User: The target is PTS fructose transporter subunit IIA from Enterobacteriaceae.

Target sequence: MAALTASCIDLNIQGNGAYSVLKQLATMALQNGFITDSHQFLQTLLLREKMHSTGFGSGVAVPHGKSACVKQPFVLFARKAQAIDWKASDGEDVNCWICLGVPQSGEEDQVKIIGTLCRKIIHQDFIHQLQQGDADQVLALLNQTLSS

Starting antibody Fv: VH: QVQLQQSDAELVKPGASVKISCKASGYNVTMSAIHWAKQKPEQGLEWIGYIIYFDGATKYNEKFKGKATLTADKSSSTAYMQLNSLTSEDSAVYFCKRHNGDHWGQGTTLTVSS VL: DIQMTQSPASLSVSVGETVTITCRASENINKLLAWYQQKQGKSPQLLVYAADKLADGVPSRFSGSGSGTQYSLKINSLQSEDFGSYYCQHNSKGILTFGGGTRLEIK

Backbone model:
């Protein structure tokens, strides 16, 4: 997986519901050249959320999907000033999204990346940096986390 | 409603092993973690370690390496802690705790007696 | 590893009094601190998270404060149901560090 660049980070996304957030994430993926079809990727993200919420807790969700429209494994980060309901397991609203896309053949990469995120998200200082960091700080944090 | 249900109290002899369970309900455990803590009578809480359901990753307090072994089963939403080579110093109440939110198991009392 | 020093270890007070419990960290923990209440024979219950945010359902007579290395839990107008033990807790890299506890007893 290639390192995240500044265009993979958006600290001021808009919208007041899951559909609008996921649509913005799909748009970001398209604009970065990671996917060939933003509508197809949006549907993949929506279907995954319907199985079980990707809301880890502590204000963070991990929307993810495996799709033929994904060219290479990628990670995006979005933050919103006002948290919204994501049906997270701890009952907290979500204002940070770490979005993961993998190609149809990318199951092994998806499992590895989600496992890495699960180990970091239990660190309160990691969550704090995602919540409070500027774009450069968040970018560095995620690149350090995902290169390991 | 989130609930963590621990197995019943245990009375065991020195040198034995015991396996305490913590069954989660009311949420999807897949991406979550469970912590374990020890509390001797009228004493404070001591962290033992955690396990993450997703891939079974663990981290241990150095003091409990070799004493405690943490495992988890996603399909049954149950985490386990095995305590080995028991001595009277292991007599305590053991709690499981969900990482996020305010959810603790009810505690499992372990008594190690000859 | 971060050390958490909690004081006092015990306190004997009357209903209606105001109590302050303190917790000192060995280094700056950036308000990443929780307070728990534990009744005898029960599991701990969250009172305050992020140093100063009240957990749902916690009475407003409880408040948390602090920054850096110094943190406090204040209980105004103590009620009979407030007796028990109190613990501060910090999470660093998945490690939970508990303060030594404060036993709050009825005078």
């Amino acid at each position: 997986m290639a390192a995240l660049t500044a265009s993979c980070i958006d600290l001021n996304i808009q919208g007041n519901g899951a559909y609008s957030v996921l649509k913005q994430l799909a748009t970001m993926a398209l604009q970065n050249g990671f996917i060939t079809d933003s509508h197809q990727f949006l549907q993949t993200l929506l279907l995954r959320e319907k199985m079980h919420s990707t809301g880890f807790g502590s204000g963070v969700a991990v929307p993810h999907g495996k799709s033929a429209c994904v060219k290479q494994p990628f990670v995006l980060f979005a933050r919103k000033a006002q948290a919204i309901d994501w049906k997270a397991s701890d009952g907290e609203d979500v204002n940070c999204w770490i979005c993961l896309g993998v190609p149809q053949s990318g199951e092994e990469d998806q499992v590895k990346i989600i496992g890495t995120l699960c180990r970091k998200i239990i660190h309160q200082d990691f969550i704090h940096q995602l919540q409070q960091g500027d774009a450069d700080q968040v970018l560095a944090l995620l690149n350090q986390t995902l290169s390991s | 409603q989130v609930q963590l249900q621990q197995s019943d109290a245990e009375l065991v002899k020195p040198g034995a092993s015991v396996k305490i369970s913590c069954k989660a309900s009311g949420y999807n455990v897949t991406m979550s973690a469970i912590h374990w803590a020890k509390q001797k009578p009228e004493q404070g809480l001591e962290w033992i370690g955690y396990i993450i359901y997703f891939d079974g990753a663990t981290k241990y307090n150095e003091k409990f390496k070799g004493k405690a072994t943490l495992t988890a089963d996603k399909s049954s939403s149950t985490a386990y802690m095995q305590l080995n080579s028991l001595t009277s110093e292991d007599s305590a109440v053991y709690f499981c705790k969900r990482h996020n939110g305010d959810h603790w198991g009810q505690g499992t009392t372990l008594t190690v007696s000859s | 590893d971060i050390q958490m020093t909690q004081s006092p270890a015990s306190l004997s007070v009357s209903v209606g009094e105001t109590v302050t419990i303190t917790c000192r960290a060995s280094e700056n923990i950036n308000k990443l601190l929780a307070w728990y209440q534990q009744k005898q024979g029960k599991s701990p219950q969250l009172l305050v998270y992020a140093a100063d945010k009240l957990a749902d359902g916690v009475p407003s007579r409880f408040s948390g404060s602090g920054s850096g290395t110094q943190y406090s839990l204040k209980i105004n107008s103590l009620q009979s149901e407030d007796f028990g033990s109190y613990y501060c807790q910090h999470n660093s890299k998945g490690i939970l560090t508990f303060g030594g506890g404060t036993r709050l007893e009825i005078k």

Reply: All structures and outcomes here are computed predictions, with no experimental confirmation.

User: Numbering each chain sequentially, what does heavy H99Q do in the first round?

Reply: Heavy His99, in CDR-H3, rests against target Ile122 and hydrogen-bonds to its backbone. The mutation is predicted to diminish binding, so histidine stays. Glutamine keeps both interactions, so the contacts alone don't explain the loss.

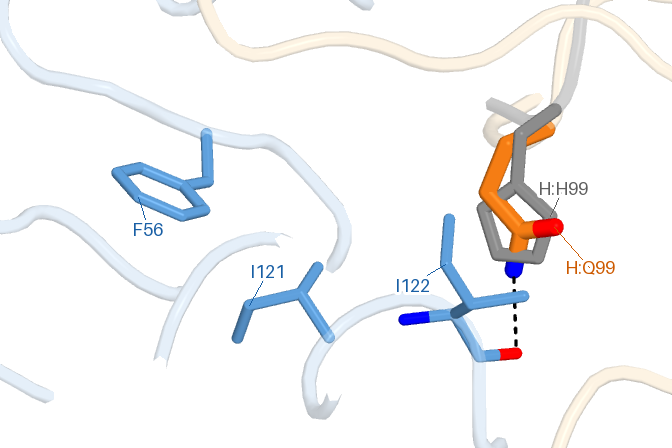
Heavy H99Q near target Phe56, Ile121 and Ile122, with the old side chain gray, the new one orange and target residues blue. These views use one predicted model apiece and draw its polar contacts as dashes; the text goes by what most predictions agree on, which may be fewer bonds.

User: What about light N91D?

Reply: Light Asn91, in CDR-L3, hydrogen-bonds to the target's Ile122 backbone and touches its Gln124. Predicted binding is about the same, and the parent sequence stands. Aspartate keeps only the Gln124 contact, suggesting the hydrogen bond is dispensable.

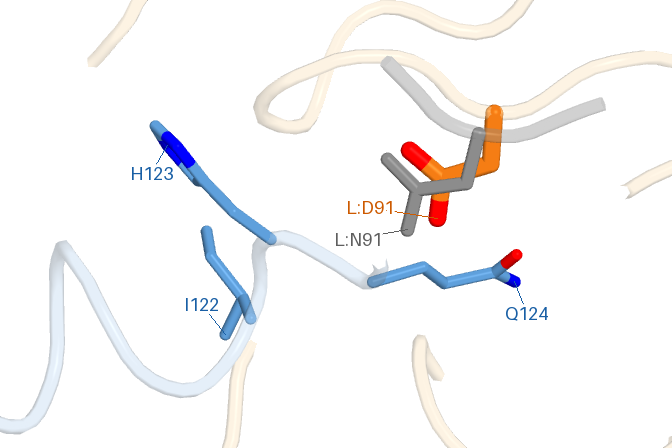
Light N91D beside target Ile122, His123 and Gln124.

User: And heavy A57Y?

Reply: Heavy Ala57, in CDR-H2, touches target Arg119. Tyrosine is predicted to boost binding and joins the parent sequence. It meets the same arginine, probably offering a broader surface for that long side chain and its flat, charged tip.

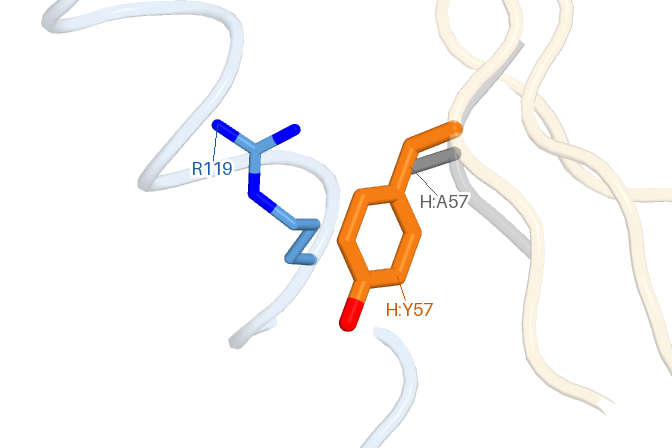
Heavy A57Y beside target Arg119.

User: How does heavy Y50D fare?

Reply: Heavy Tyr50, in CDR-H2, lies against target Ile122. Aspartate is predicted to diminish binding sharply and is discarded. It hardly reaches Ile122, and light Lys93 stops resting on target His123. Placing a short, charged group beside a hydrophobic residue likely sacrifices both fit and favorable burial.

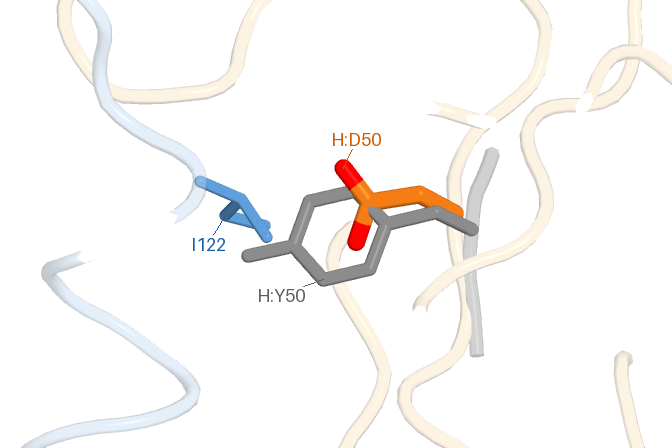
Heavy Y50D beside target Ile122.

User: What happens with heavy M31F?

Reply: Heavy Met31, in CDR-H1, contacts target Phe56 and Cys118. This mutation is predicted to boost binding and is carried forward. Phenylalanine keeps those partners and adds target Ile114, although heavy Asn100 loses its hydrogen bond to the Phe56 backbone. The rigid ring seems to fill this hydrophobic patch better.

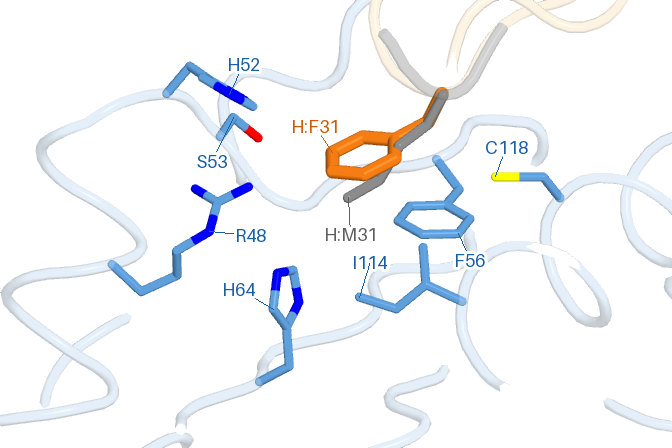
Heavy M31F among target Phe56, Ile114 and Cys118.

User: And light N30Y?

Reply: Light Asn30, in CDR-L1, has no lasting contact with the target. Predicted binding holds steady, so asparagine remains. Tyrosine finds no partner either, presumably because it sits too far away.

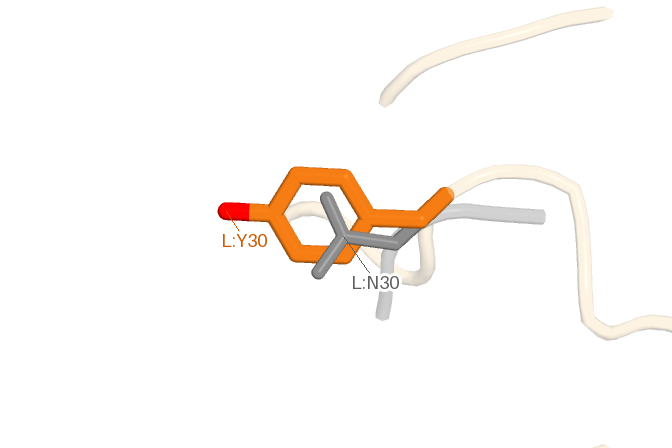
Light N30Y, with no target residue near enough to draw.

User: What does heavy T30S do?

Reply: Heavy Thr30, in CDR-H1, only grazes target His52. Serine leaves predicted binding essentially unchanged and is not adopted. The faint contact disappears, so it probably contributes little.

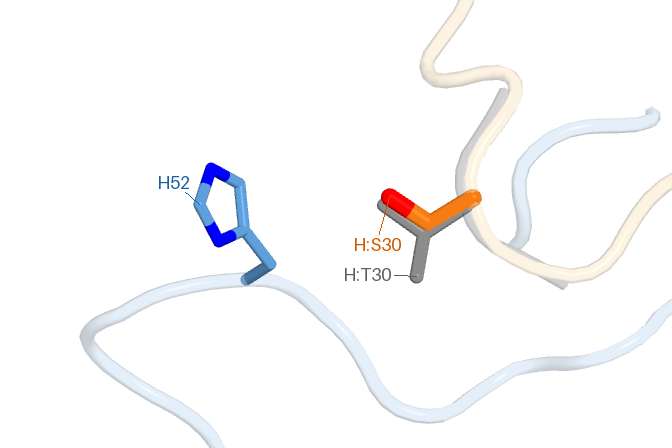
Heavy T30S near target His52.

User: How about light N91R?

Reply: In the current parent sequence, light Asn91 hydrogen-bonds to the backbone of target Ile122. Arginine makes no appreciable difference to predicted binding and is set aside. It forms no stable target contact, again suggesting that this bond matters little.

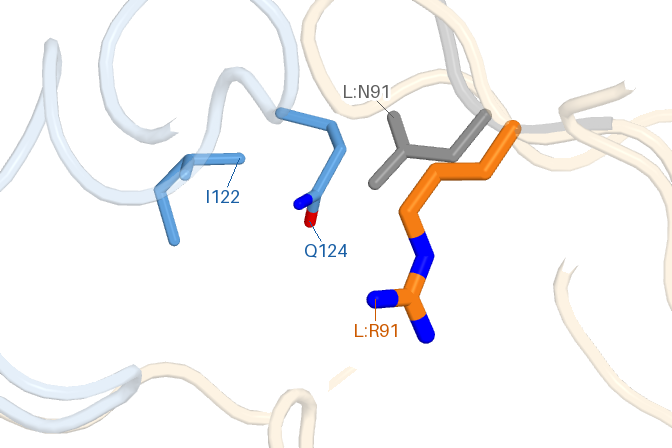
Light N91R near target Ile122 and Gln124.

User: What does light N91D do on this parent sequence?

Reply: Light Asn91 starts with that same bond to target Ile122. This time aspartate is predicted to boost binding, and it is kept. It has no persistent target contact, and heavy His99 also loses its hydrogen bond to Ile122, so the contacts don't account for the gain. Heavy Tyr57 and Phe31 are new since the earlier attempt, so the effect may depend on context.

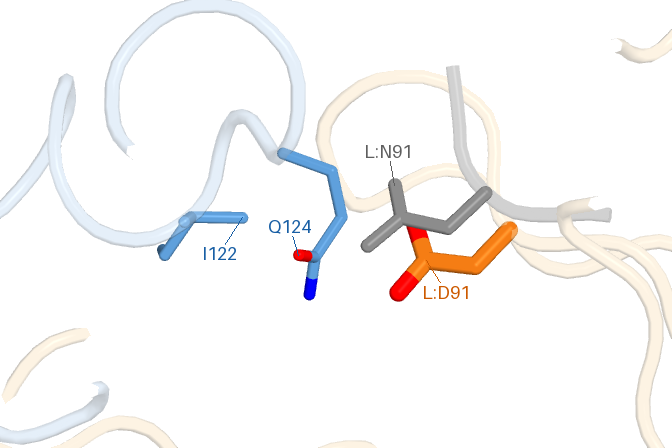
Light N91D near target Ile122 and Gln124.

User: And heavy I52P?

Reply: Heavy Ile52, in CDR-H2, nestles among target Cys118, Arg119 and Ile122. Proline is predicted to diminish binding greatly, so isoleucine stays. Of those contacts only Ile122 survives. Elsewhere, heavy Ala33 reaches target Ile122, light Asp91 meets target Gln124, and the light Lys93 backbone bonds to target His123. These apparently cannot offset the lost hydrophobic fit, and proline may also distort the loop.

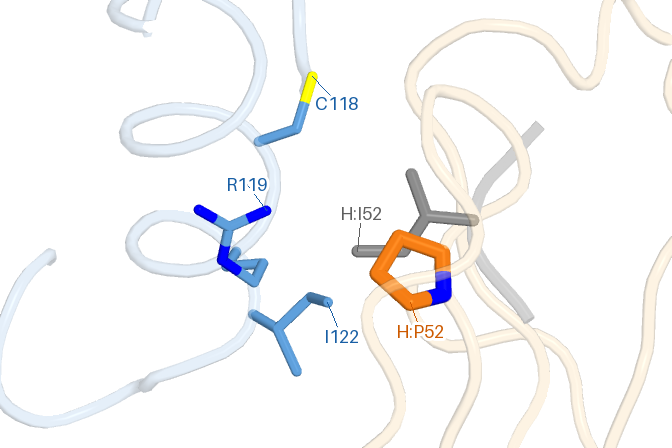
Heavy I52P beside target Cys118, Arg119 and Ile122.

User: What about heavy Y57S?

Reply: Heavy Tyr57 leans on target Arg119. The swap is predicted to diminish binding and is dropped. Serine scarcely brushes the arginine, though heavy Ala33 and His99 gain interactions with target Ile122, as does heavy Arg98 with target Asp90. Both alanine and serine trail tyrosine, which suggests a large side chain helps here.

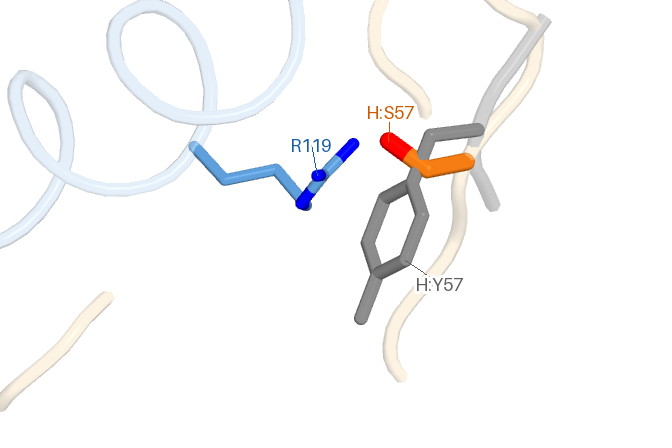
Heavy Y57S beside target Arg119.

User: How does the round with light K93N go?

Reply: Light Lys93, in CDR-L3, touches target His123. Predicted binding stays level, and lysine is retained. Asparagine keeps that contact and adds hydrogen bonds with target Gln124 and Asp125, while the light Asp91 backbone also bonds to Gln124. Such bonds may merely replace ones made with water.

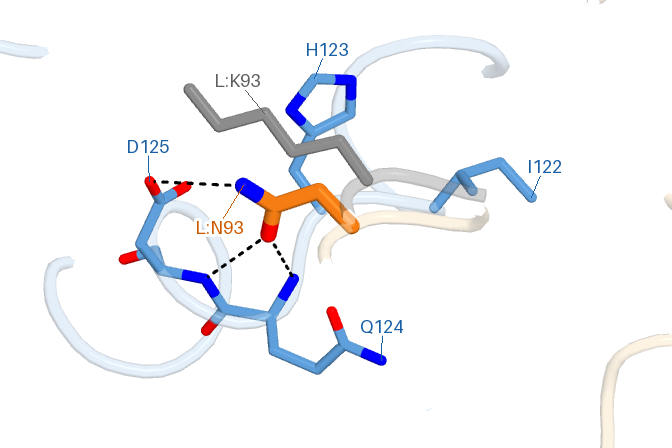
Light K93N beside target His123, Gln124 and Asp125.

User: And heavy F54Q?

Reply: Heavy Phe54, in CDR-H2, covers Val111, Ile114, Gly115 and Cys118 on a target helix. Glutamine is predicted to diminish binding and is not kept. It reaches only Ile114 and Cys118. A flexible polar chain probably covers this nonpolar face less well than a flat ring, which can lie close over glycine.

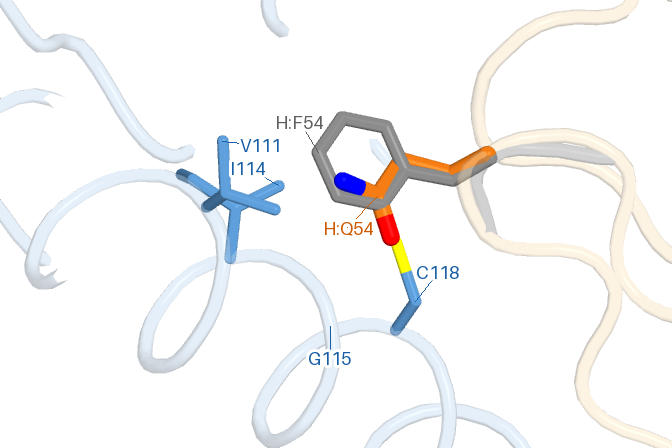
Heavy F54Q against target Val111, Ile114, Gly115 and Cys118.

User: What happens with heavy H99N?

Reply: Heavy His99 now touches target Ile122 without a hydrogen bond. The mutation is predicted to diminish binding, leaving the parent sequence as it is. Asparagine still touches Ile122. Heavy Asn28 loses target His52, while new contacts form with target Asp90, His123 and Gln124. No clear cause emerges, but with both amides falling short, the histidine ring's shape may matter.

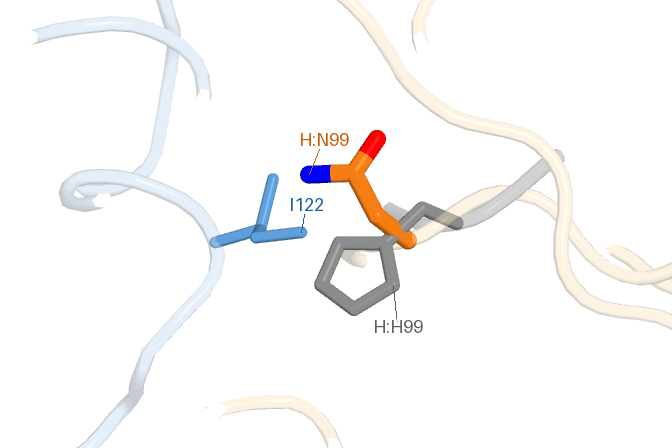
Heavy H99N beside target Ile122.

User: How about heavy F54Y?

Reply: Heavy Phe54 spans target Val111, Ile114, Gly115 and Cys118. Binding is predicted to be similar, so phenylalanine remains. Tyrosine preserves all these contacts, and heavy Phe31 picks up target His64. The aromatic ring appears to be what counts.

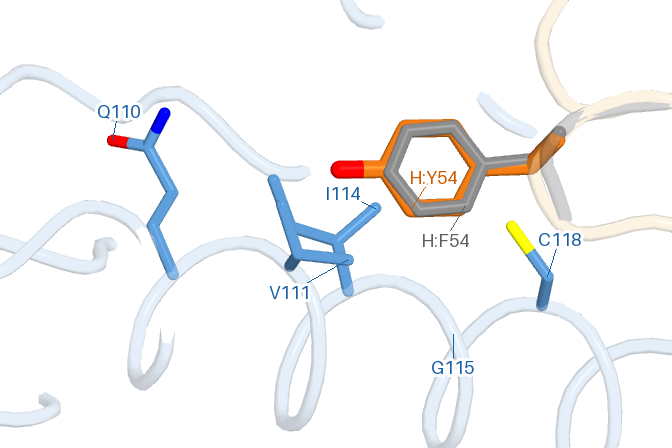
Heavy F54Y against target Val111, Ile114, Gly115 and Cys118.

User: And heavy N100F?

Reply: Heavy Asn100, in CDR-H3, touches and hydrogen-bonds to target Asp90. Predicted binding hardly moves, and the mutation is left out. Phenylalanine gives up the bond but contacts target Gly57, Ser58, Asp90 and Ile121, plausibly an even trade.

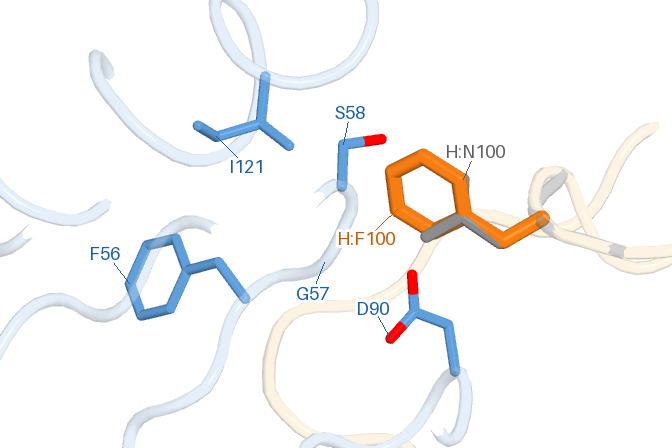
Heavy N100F among target Gly57, Ser58, Asp90 and Ile121.

User: What does heavy F31Y do?

Reply: Heavy Phe31 sits against target His52, Phe56, Ile114 and Cys118. Tyrosine is predicted to bind about equally and is not taken up. It exchanges the His52 contact for a hydrogen bond to target Arg48, while heavy Arg98 gains contact with target Asp90. Either ring seems to satisfy the hydrophobic patch.

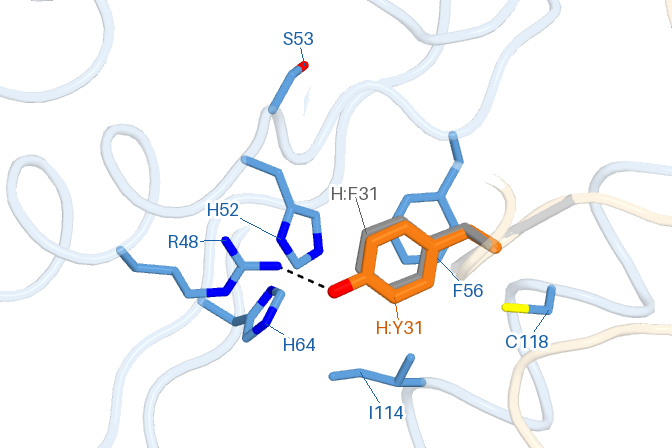
Heavy F31Y among target Arg48, His52, Phe56, Ile114 and Cys118.

User: Which design comes out best overall?

Reply: It combines heavy M31F, heavy A57Y and light N91D, which together are predicted to boost binding greatly over the start, with a confidently modelled interface.

Final sequence: VH: QVQLQQSDAELVKPGASVKISCKASGYNVTFSAIHWAKQKPEQGLEWIGYIIYFDGYTKYNEKFKGKATLTADKSSSTAYMQLNSLTSEDSAVYFCKRHNGDHWGQGTTLTVSS VL: DIQMTQSPASLSVSVGETVTITCRASENINKLLAWYQQKQGKSPQLLVYAADKLADGVPSRFSGSGSGTQYSLKINSLQSEDFGSYYCQHDSKGILTFGGGTRLEIK

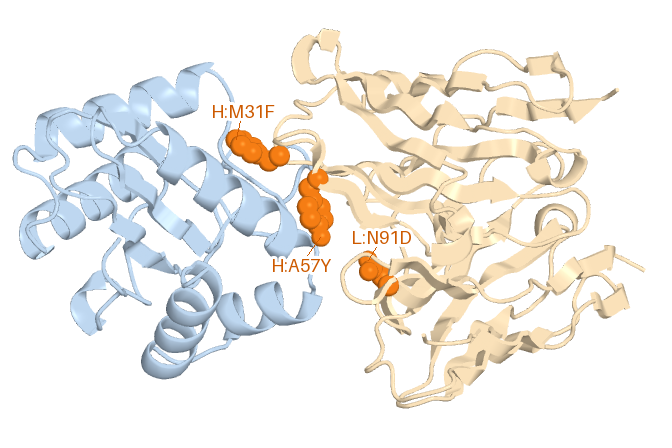
The whole final complex, with the target pale blue, the binder pale orange and the side chains of heavy M31F, heavy A57Y and light N91D as orange spheres.

User: What does this target want from a binder?

Reply: The predictions favor hydrophobic and aromatic coverage of the target's helical surface from Val111 to Ile122, plus nearby Phe56, supplied mainly by the heavy chain. That means phenylalanine or tyrosine at heavy 31 and 54, isoleucine at heavy 52, and heavy Tyr50 and His99 against target Ile122. Target Arg119 suits a large ring at heavy 57, alongside a salt bridge from heavy Asp55, whose importance is untested. Aspartate is favored at light 91, though only in the later background and for unclear reasons.

The predictions argue against aspartate at heavy 50, proline at heavy 52, glutamine at heavy 54, small residues at heavy 57 and amides at heavy 99. Extra hydrogen bonds from light 93 or heavy 31 bring no clear predicted gain, so close nonpolar fit along the helix looks like the better priority.